# Shaping a nanobody interface against an NADH:ubiquinone oxidoreductase 30 kDa subunit domain

The target is an NADH:ubiquinone oxidoreductase 30 kDa subunit domain-containing protein from Eubacteriales, possibly a single domain of it.

Target sequence: MAEIINPADVLIDIDVTELLPKVMEFKTNGYRISQACAAYINEKYELSYSFTDLNTYEFITLRVVIDVDTEVPSISEIIPAAVFYENEMKELFGVKIKMINLDYDNKLYRINAKAPLGPKEGN

Starting nanobody (VHH) sequence: EVQLVESGGGLVQTGGSLRLSCTASGSSVGLMLLGWYRQVPGTQYELVAGIFRNGITVYEDSVKGRFTISRDNAKNTLYLQMNSLKPEDTGMYYCAGTLRGGKSRSWGQGTQVTVSS

Co-folded model of the target and the binder:
């Protein structure tokens, strides 16, 4: 695999509550998702969502640091292909990802009801 | 260990078709979360298409309707059928996948796709 080493890297630390608004902003501005992944560091998850602007070659990573039991909203309503990366994060690391439905009729956003993971097990 | 070997890349005119193949060894393709990724020179790679173990597929928006990911468990092979190719589809295409319980994504060596006008 060829690896692009740091052509115009930008790292932005955000709170988990900023994730969906930021991803929507990038989607609206024509960015494409390049990667999403997790790392387990110092008993926490570091989640990285990386985007590329093909016009400027800007590469921007949103980093979210969460406790392992924190539930993170899915970005797949905004970027459908991201569900593939999100499933990878769940399978490799056990990240808890919450699906949110989308509703254009000025109601709560919805797409799919999340199947329960057995909430009393904790892991 | 899992090894992935791609083939089927080449030079094709705009509007043409190619079929990429990725043969796995060391594990069954049916046990992997598999995808095709591409990289345009000077950029980062991106997911083109993915297939879940239950057969559900996902596609990047610019290829939806033109590309089809599939797999053949008997041949232990993942495919990408690429139709209506455009110059923008030019890039190095990689097969990659994740085993349940694995520690990282396994990658193939890549196969070049070049679409001329």
């Amino acid at each position: 695999m060829a690896e692009i080493i740091n052509p115009a890297d930008v790292l932005i630390d955000i709170d988990v509550t900023e994730l969906l608004p930021k991803v929507m902003e990038f989607k609206t501005n024509g960015y494409r998702i390049s990667q999403a992944c997790a790392a387990y560091i110092n008993e926490k998850y570091e989640l990285s969502y990386s985007f590329t602007d093909l016009n400027t070659y800007e590469f921007i990573t949103l980093r979210v640091v969460i406790d392992v039991d924190t539930e993170v909203p899915s970005i797949s309503e905004i970027i459908p292909a991201a569900v593939f990366y999100e499933n990878e994060m769940k399978e490799l690391f056990g990240v808890k990802i919450k699906m949110i439905n989308l509703d254009y009729d000025n109601k709560l956003y919805r797409i799919n009801a999340k199947a329960p993971l057995g909430p009393k097990e904790g892991n | 260990e899992v090894q992935l070997v791609e083939s089927g890349g080449g030079l094709v005119q705009t509007g043409g078709s190619l079929r990429l193949s990725c043969t796995a060894s060391g594990s069954s393709v049916g046990l992997m979360l598999l995808g095709w990724y591409r990289q345009v020179p000077g950029t980062q790679y991106e997911l083109v298409a993915g297939i879940f173990r239950n057969g559900i597929t996902v596609y990047e928006d610019s290829v939806k309707g033109r590309f089809t990911i599939s797999r053949d468990n008997a041949k232990n092979t993942l495919y990408l059928q690429m139709n209506s190719l455009k110059p923008e589809d030019t890039g190095m295409y990689y097969c990659a996948g994740t085993l349940r319980g694995g520690k990282s994504r396994s990658w193939g060596q890549g196969t070049q796709v070049t679409v001329s006008s």

Residues are numbered sequentially along each chain, not by an antibody scheme. All structures and outcomes here are computed, and none is a laboratory measurement.

The site on the target is largely helical. Val83, Phe84 and Tyr85 offer a hydrophobic surface, followed by polar Asn87, acidic Glu88 and Glu91, and nonpolar Leu92. Neighboring strands contribute Arg32, Gln35, Tyr57 and Phe59.

The starting binder uses all three complementarity-determining regions (CDRs). Leu33 in CDR1 and Phe52 in CDR2 rest against target Phe84 and Asn87, while Arg105 in CDR3 pairs with target Glu88. In the framework, Leu47 covers target Phe84 and Tyr85, and Glu46 and Glu60 form salt bridges with target Arg32. Each round mutates the current lead, the best design so far, and is judged against it.

## CDR1 and CDR3 along the helical face

Round 1 changes binder valine 29 to serine, leucine 33 to glutamine and leucine 99 to asparagine. The variant scores above the start and becomes the current lead.

Leu33 only made packing contacts with target Phe84, Asn87 and Glu88. Gln33 still lies against Phe84 and Glu88, and its amide adds hydrogen bonds to the Phe84 backbone and to Asn87. Binder Met32 also settles against target Glu88, Glu91 and Leu92, although binder Arg53 loses its salt bridge to Glu91. Positions 29 and 99 have little or no target contact, so the glutamine is the likeliest contributor, but this round does not isolate it.

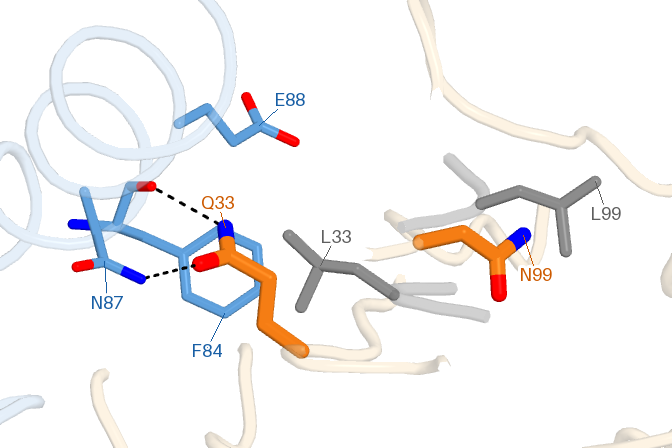
Leucine 33 to glutamine and leucine 99 to asparagine, with old side chains in gray, new ones in orange, and target Phe84, Asn87 and Glu88 in blue. In every panel, a dashed line is a polar contact in that particular model; the discussion ignores those that don't recur across predictions.

Round 2 mutates glycine 102 to arginine in CDR3. This mutation is expected to help, and it is carried forward.

The glycine only grazed target Leu92, and the arginine finds no lasting partner. The new contacts appear in CDR2, where binder Arg53 makes a backbone hydrogen bond with target Tyr104 and leans on Asp105, and binder Asn54 bonds to the backbone of target Asp103. Binder Met32 lets go of target Glu88 and Leu92. Extra positive charge may suit this acidic surface, but no direct contact of Arg102 explains the gain.

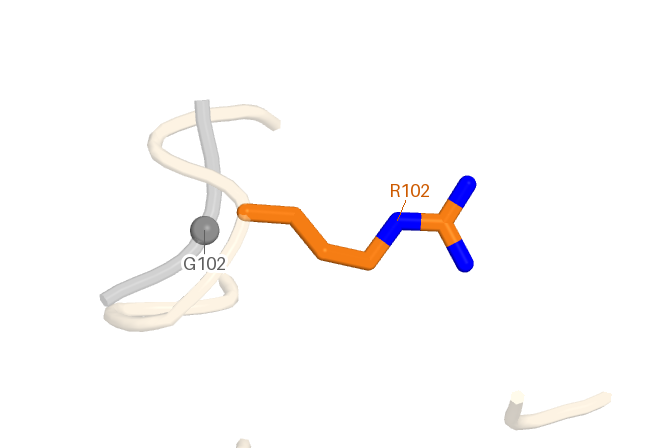
Glycine 102 to arginine, with the old binder laid onto the new pose and no target residue near enough to draw.

Round 3 takes CDR3 arginine 105 to asparagine. The result ranks far lower than the current lead and is dropped.

Arg105 hydrogen-bonds to target Gln35, lies along Tyr85 and forms a salt bridge with Glu88. With asparagine, the binder cannot be placed reliably on the target. A short, neutral side chain presumably lacks both the reach and the charge for this job.

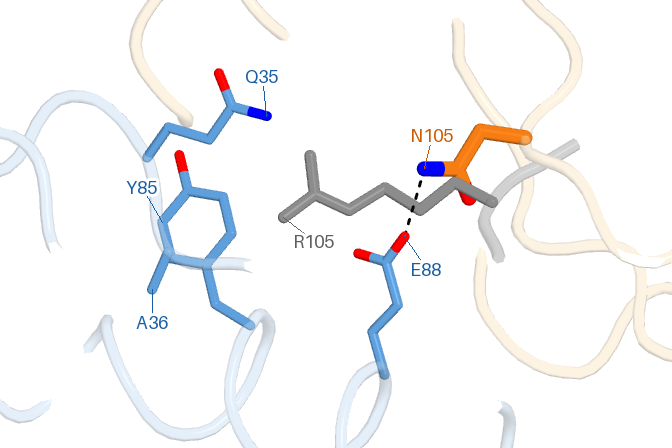
Arginine 105 to asparagine, beside target Gln35, Ala36, Tyr85 and Glu88.

## CDR2 and its neighboring loops

Round 4 combines methionine 32 to leucine and leucine 34 to methionine in CDR1 with isoleucine 56 to arginine in CDR2. It scores about level with the current lead, which stays in place.

Position 32 touches target Glu91 with either side chain, and position 34 remains at the fringe of Phe84. Arg56 gives up the isoleucine's contact with target Tyr104. The pose shifts, and binder Phe52 and Arg53 also leave Tyr104. Either those contacts are worth little or something offsets their loss.

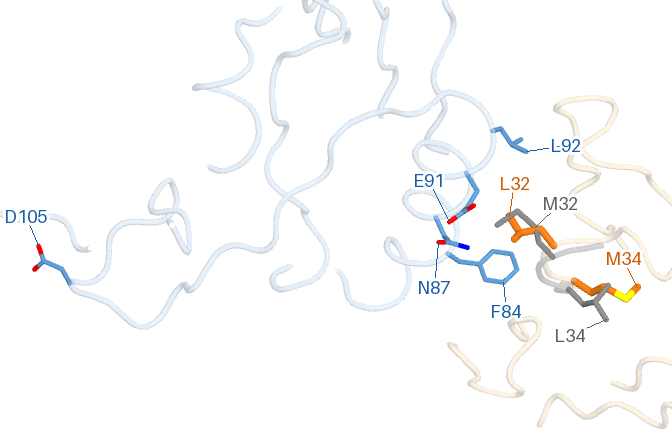
Methionine 32 to leucine and leucine 34 to methionine, near target Phe84, Asn87, Glu91 and Leu92.

Round 5 changes serine 28 to histidine, phenylalanine 52 to tryptophan, arginine 53 to lysine and serine 104 to alanine. This is a far poorer predicted binder, and it is set aside.

Phe52 contacted target Val83, Phe84, Asn87 and Tyr104, whereas the larger Trp52 keeps only Val83 and Phe84. Lys53 loses the arginine's hold on target Tyr104 and Asp105, and binder Asn54 detaches from the same stretch. Binder positions 28 and 104 have little or no contact before or after. A poor fit of the indole ring is plausible, though the blame cannot be assigned to one mutation.

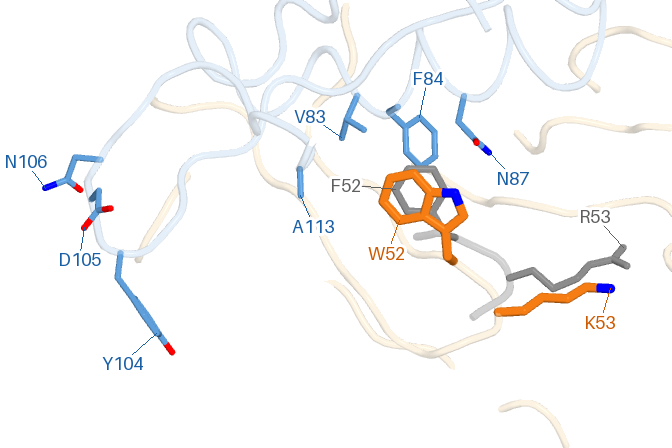
Phenylalanine 52 to tryptophan and arginine 53 to lysine, with target Val83, Phe84, Asn87, Tyr104 and Asp105.

Round 6 mutates serine 28 to isoleucine, phenylalanine 52 to tyrosine, arginine 53 to proline and isoleucine 56 to glutamine. The variant is inferior by the score and is not kept.

Tyr52 stays on target Phe84 and hydrogen-bonds to Asn87, but trades Val83 and Tyr104 for Leu108 and Tyr109. Pro53 now meets target Tyr109 and Gln56 meets Leu108, while Ile28 stays clear of the target. Binder Gln33 loses its own bond to Asn87, and binder Asn54 loses its bonds to the target backbone. The new contacts apparently fail to repay those displaced.

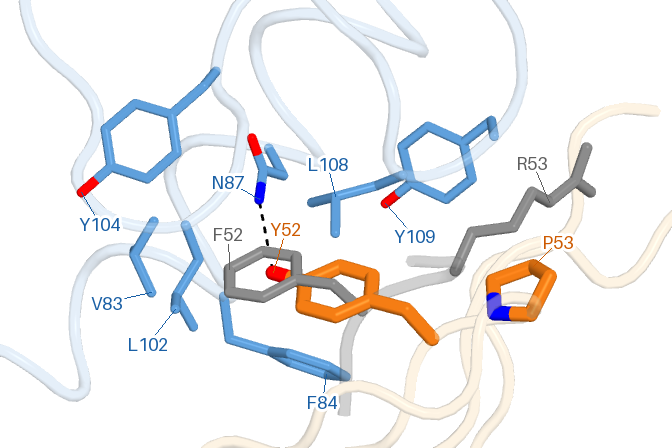
Phenylalanine 52 to tyrosine and arginine 53 to proline, with target Phe84, Asn87, Tyr104, Leu108 and Tyr109.

Round 7 brings together phenylalanine 52 to tryptophan, isoleucine 56 to leucine, arginine 100 to glycine and arginine 105 to lysine. It scores far below the current lead and is discarded.

No dependable complex is predicted, so only the old contacts can guide us. Arg100 formed salt bridges with target Glu91 and Asp105, albeit near the like charge of Lys107, and glycine cannot replace them. Lys105 keeps a positive charge but lacks arginine's broad hydrogen-bonding group. Either change could hurt, as could those in CDR2, where both original residues touched target Tyr104.

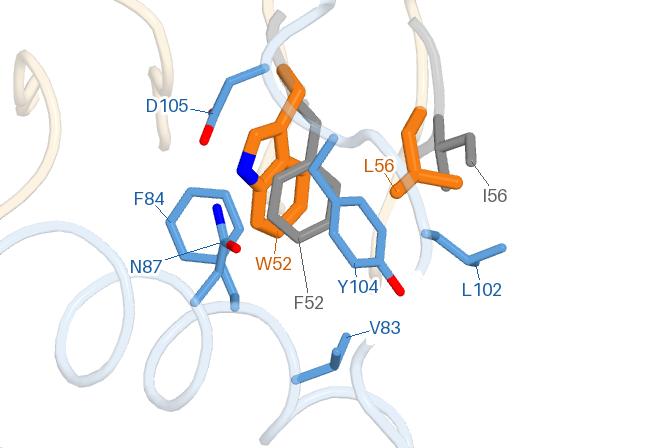
Phenylalanine 52 to tryptophan and isoleucine 56 to leucine, laid onto the earlier pose near target Val83, Phe84, Asn87 and Tyr104.

Round 8 makes the single mutation isoleucine 56 to arginine. The ranking is essentially unchanged, and the current lead stands.

Arg56 leaves target Tyr104 and merely brushes Val83. Binder Phe52 and Arg53 again part from Tyr104, and Arg53 from target Asp105, while binder Met32 gains a contact with Asn87. This suggests that these contacts around Tyr104 are dispensable.

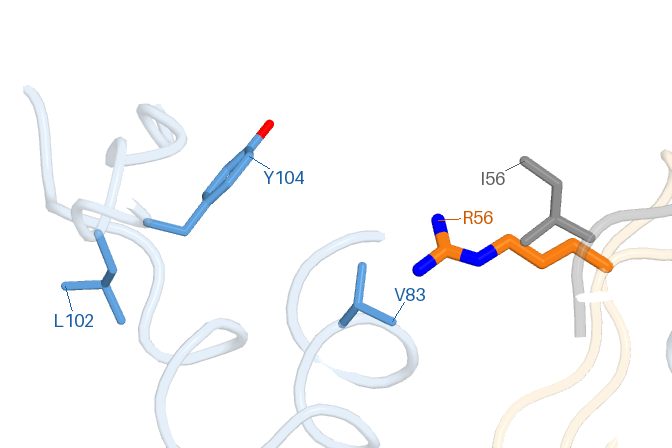
Isoleucine 56 to arginine, with target Val83, Leu102 and Tyr104.

## CDR1 against target Phe84, Asn87 and Glu88

Round 9 changes leucine 31 to phenylalanine, methionine 32 to leucine, leucine 34 to isoleucine and isoleucine 56 to arginine. The combination ranks higher and becomes the current lead.

Phe31 and Arg56 have no stable target contact, Leu32 keeps the contact with Glu91, and Ile34 hardly reaches Phe84. Binder Lys103 gains a contact with target Leu92, while binder Phe52 and Arg53 withdraw from Tyr104. The variant differs from that of round 4 only in having Phe31 and Ile34, so one or both account for its edge. They may adjust loop shape or internal packing, since their target contacts offer no explanation.

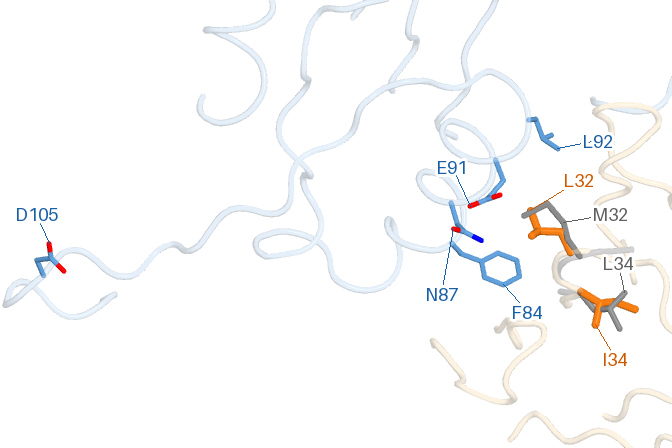
Methionine 32 to leucine and leucine 34 to isoleucine, near target Phe84, Asn87, Glu91 and Leu92.

Round 10 converts glutamine 33 to glutamate. This is expected to hurt badly, so the glutamine stays.

Glu33 has nearly the same shape, and it still touches target Phe84 and bonds to Asn87. Its carboxylate cannot donate a hydrogen bond, however, and the link to the Phe84 backbone disappears. It also sets a negative charge beside target Glu88, and binder Lys103 slips off Leu92. The missing donor and the repulsion probably explain how so small a change can cost so much.

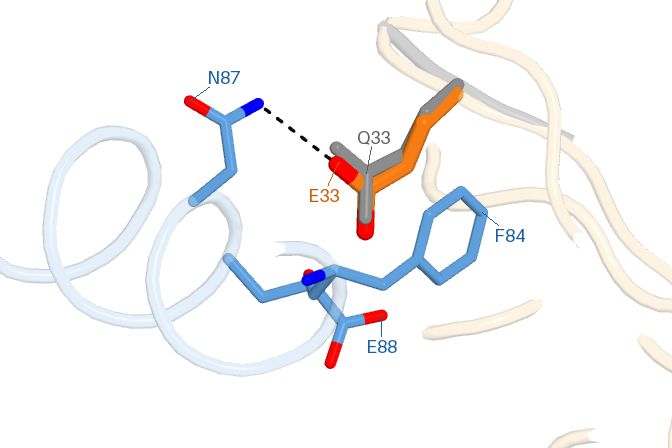
Glutamine 33 to glutamate, with target Phe84, Asn87 and Glu88.

Round 11 restores starting residues through leucine 32 to methionine, glutamine 33 to leucine and asparagine 99 to leucine. By the score the variant is far inferior, and it is dropped.

Leu33 sits against target Phe84, Asn87 and Glu88 without the glutamine's hydrogen bonds. Met32 still meets Glu91, and Leu99 has no steady partner. As the pose shifts, binder Val58 and Arg105 gain some packing, but binder Thr98 loses its packing against Glu88, and Arg100 and Lys103 leave target Leu92. The result fits a preference for an amide at position 33, although the other reversions may contribute.

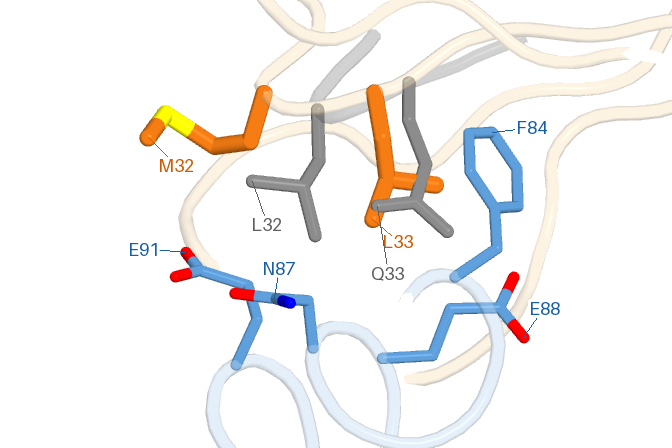
Glutamine 33 to leucine and leucine 32 to methionine, with target Phe84, Asn87, Glu88 and Glu91.

## CDR3 and the acidic patch

Round 12 changes arginine 100 to lysine. The two designs score about the same, and the current lead keeps its arginine.

Lys100 preserves the salt bridge with target Glu91 and the contact with Leu92, giving up only the packing against Glu91. A positive charge on a long, flexible chain seems sufficient here.

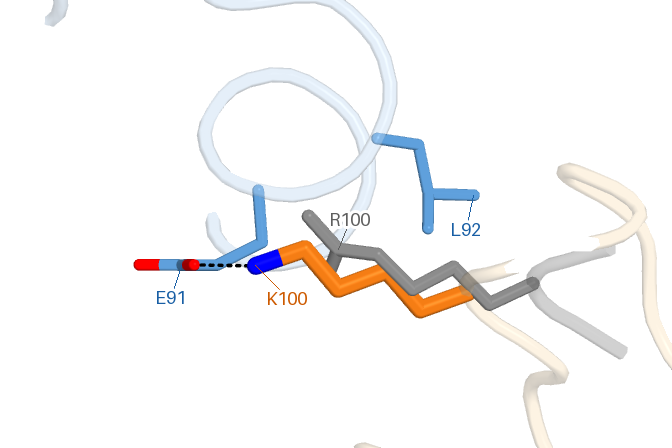
Arginine 100 to lysine, beside target Glu91 and Leu92.

Round 13 mutates tyrosine 59 to phenylalanine in CDR2, with serine 104 to proline and arginine 105 to histidine in CDR3. The variant ranks far lower and is not adopted.

Its placement on the target is uncertain. Binder Tyr59 and Ser104 only skimmed target Ala81 and Leu92, respectively, whereas Arg105 engaged Gln35, Tyr85 and Glu88. Histidine is shorter and mostly neutral, making it the leading suspect in light of round 3, though proline could also distort the loop.

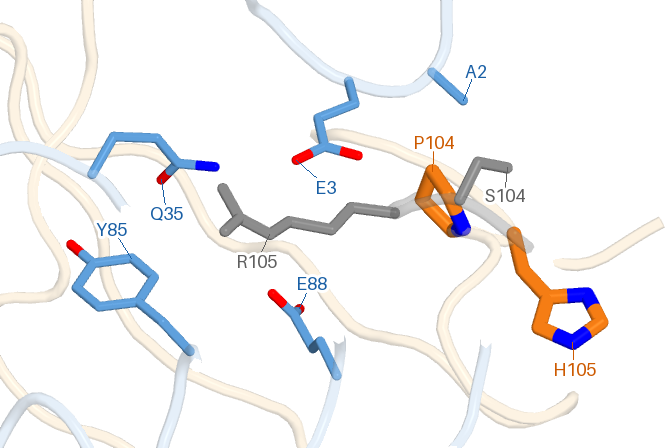
Arginine 105 to histidine and serine 104 to proline, laid onto the earlier pose near target Gln35, Tyr85 and Glu88.

Round 14 changes glycine 50 to leucine and isoleucine 51 to histidine in CDR2, plus asparagine 99 to glutamine and arginine 100 to methionine. A much poorer predicted binder results, and the current lead is retained.

The prediction settles on no trustworthy binding geometry. Methionine cannot reproduce the salt bridge from Arg100 to target Glu91. Gly50 and Ile51 scarcely touched target Phe84, and Asn99 scarcely touched Leu92, but added bulk or polarity could disturb the binder's own packing. These possibilities cannot be separated.

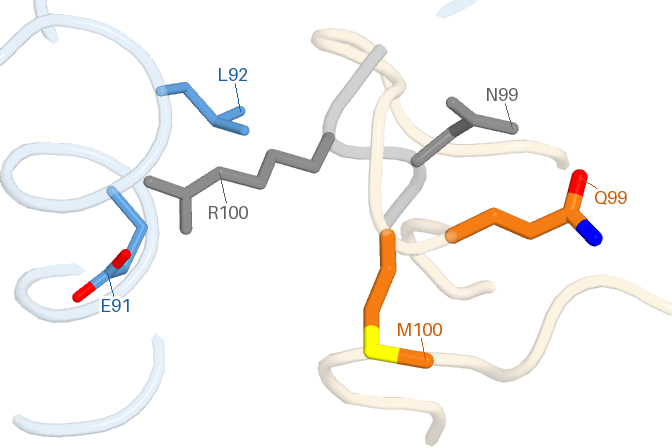
Arginine 100 to methionine and asparagine 99 to glutamine, laid onto the earlier pose beside target Glu91 and Leu92.

Round 15 takes tyrosine 59 to asparagine, arginine 100 to isoleucine and arginine 105 to aspartate. It scores far below the current lead and goes no further.

Again the binder has no reliable pose. Tyr59 was peripheral, but the arginines were the charge partners of target Glu91 and Glu88. Isoleucine removes a positive charge and aspartate reverses one, which probably leaves CDR3 badly matched to the acidic helix.

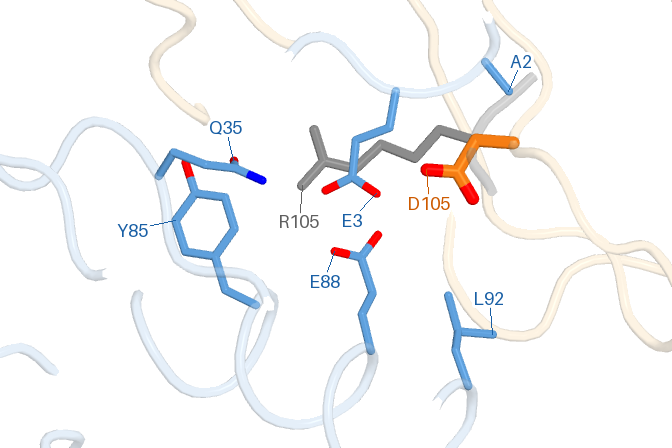
Arginine 105 to aspartate, laid onto the earlier pose near target Gln35, Tyr85, Glu88 and Leu92.

## The side chains around target Phe84

Round 16 mutates phenylalanine 52 to serine in CDR2. The mutation is expected to hurt greatly and is not kept.

The phenyl ring covered target Val83, Phe84 and Asn87, while the small serine only just reaches Phe84. Binder Val58 picks up Val83, but binder Leu47 loses its packing against Tyr85, and Arg100 and Lys103 lose target Leu92. These scattered losses suggest that the ring helps seat the whole binder.

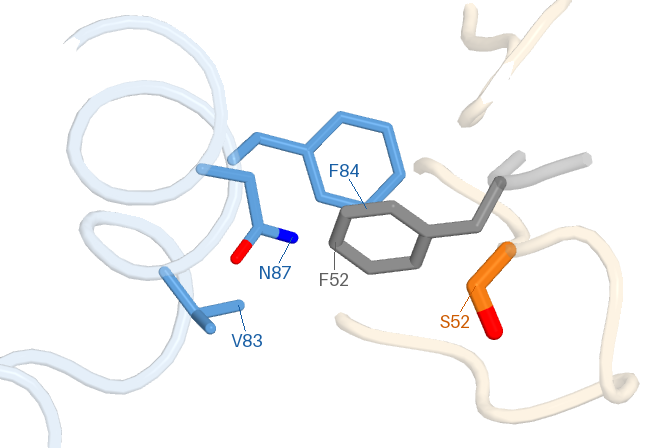
Phenylalanine 52 to serine, with target Val83, Phe84 and Asn87.

Round 17 changes glutamine 33 to methionine, isoleucine 34 to methionine and asparagine 99 to leucine. This variant ranks far lower, leaving the current lead unchanged.

Met33 lies against target Phe84 and Glu88 but makes none of the glutamine's hydrogen bonds, and positions 34 and 99 remain marginal. Binder Val58 and Arg105 gain packing, while Phe52 loses target Val83 and Arg100 and Lys103 lose target Leu92. Loss of the amide at 33 is the likely cause, but as in round 11, Leu99 comes with it.

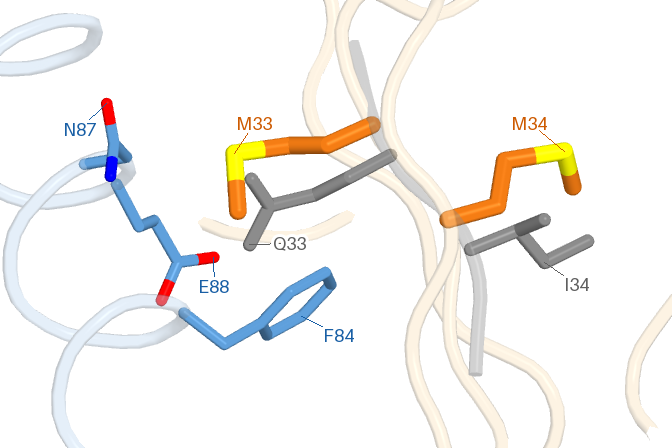
Glutamine 33 to methionine and isoleucine 34 to methionine, with target Phe84, Asn87 and Glu88.

## The assembled interface

The best design is that of round 9, which ranks far higher than the start and has a confidently predicted interface. It carries Ser29, Gln33 and Asn99 from round 1, Arg102 from round 2, and Phe31, Leu32, Ile34 and Arg56 from round 9.

Final sequence: EVQLVESGGGLVQTGGSLRLSCTASGSSSGFLQIGWYRQVPGTQYELVAGIFRNGRTVYEDSVKGRFTISRDNAKNTLYLQMNSLKPEDTGMYYCAGTNRGRKSRSWGQGTQVTVSS

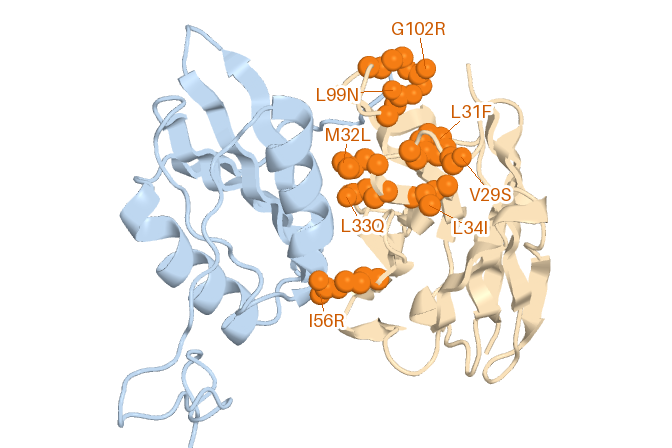
The whole final complex, with the target in pale blue, the binder in pale orange and side chains that differ from the start as orange spheres.

## What the target wants from a binder

Around target Phe84, the predictions favor a phenyl ring at binder position 52 and a neutral amide at 33, where glutamine bonds to the Phe84 backbone and to Asn87. Along the acidic helix they favor long, positive side chains: arginine at 105 to span target Gln35, Tyr85 and Glu88, and arginine or lysine at 100 for Glu91 and Leu92.

Other modelled contacts come from residues that are never mutated, so their worth is untested. Binder Thr98 bonds to target Glu88, Leu47 covers target Phe84 and Tyr85, Glu46 and Glu60 pair with target Arg32, and Asp61 pairs with target Lys27.

On the evidence of single mutations, the predictions disfavor a negative charge at binder position 33, a small polar residue at 52 and a short neutral one at 105. Nonpolar residues at 33, larger rings at 52, uncharged residues at 100 and other replacements at 105 also rank lower, though only tested in combinations. Contacts near target Tyr104 appear optional, and the predictions favor preserving those from target Phe84 to Leu92.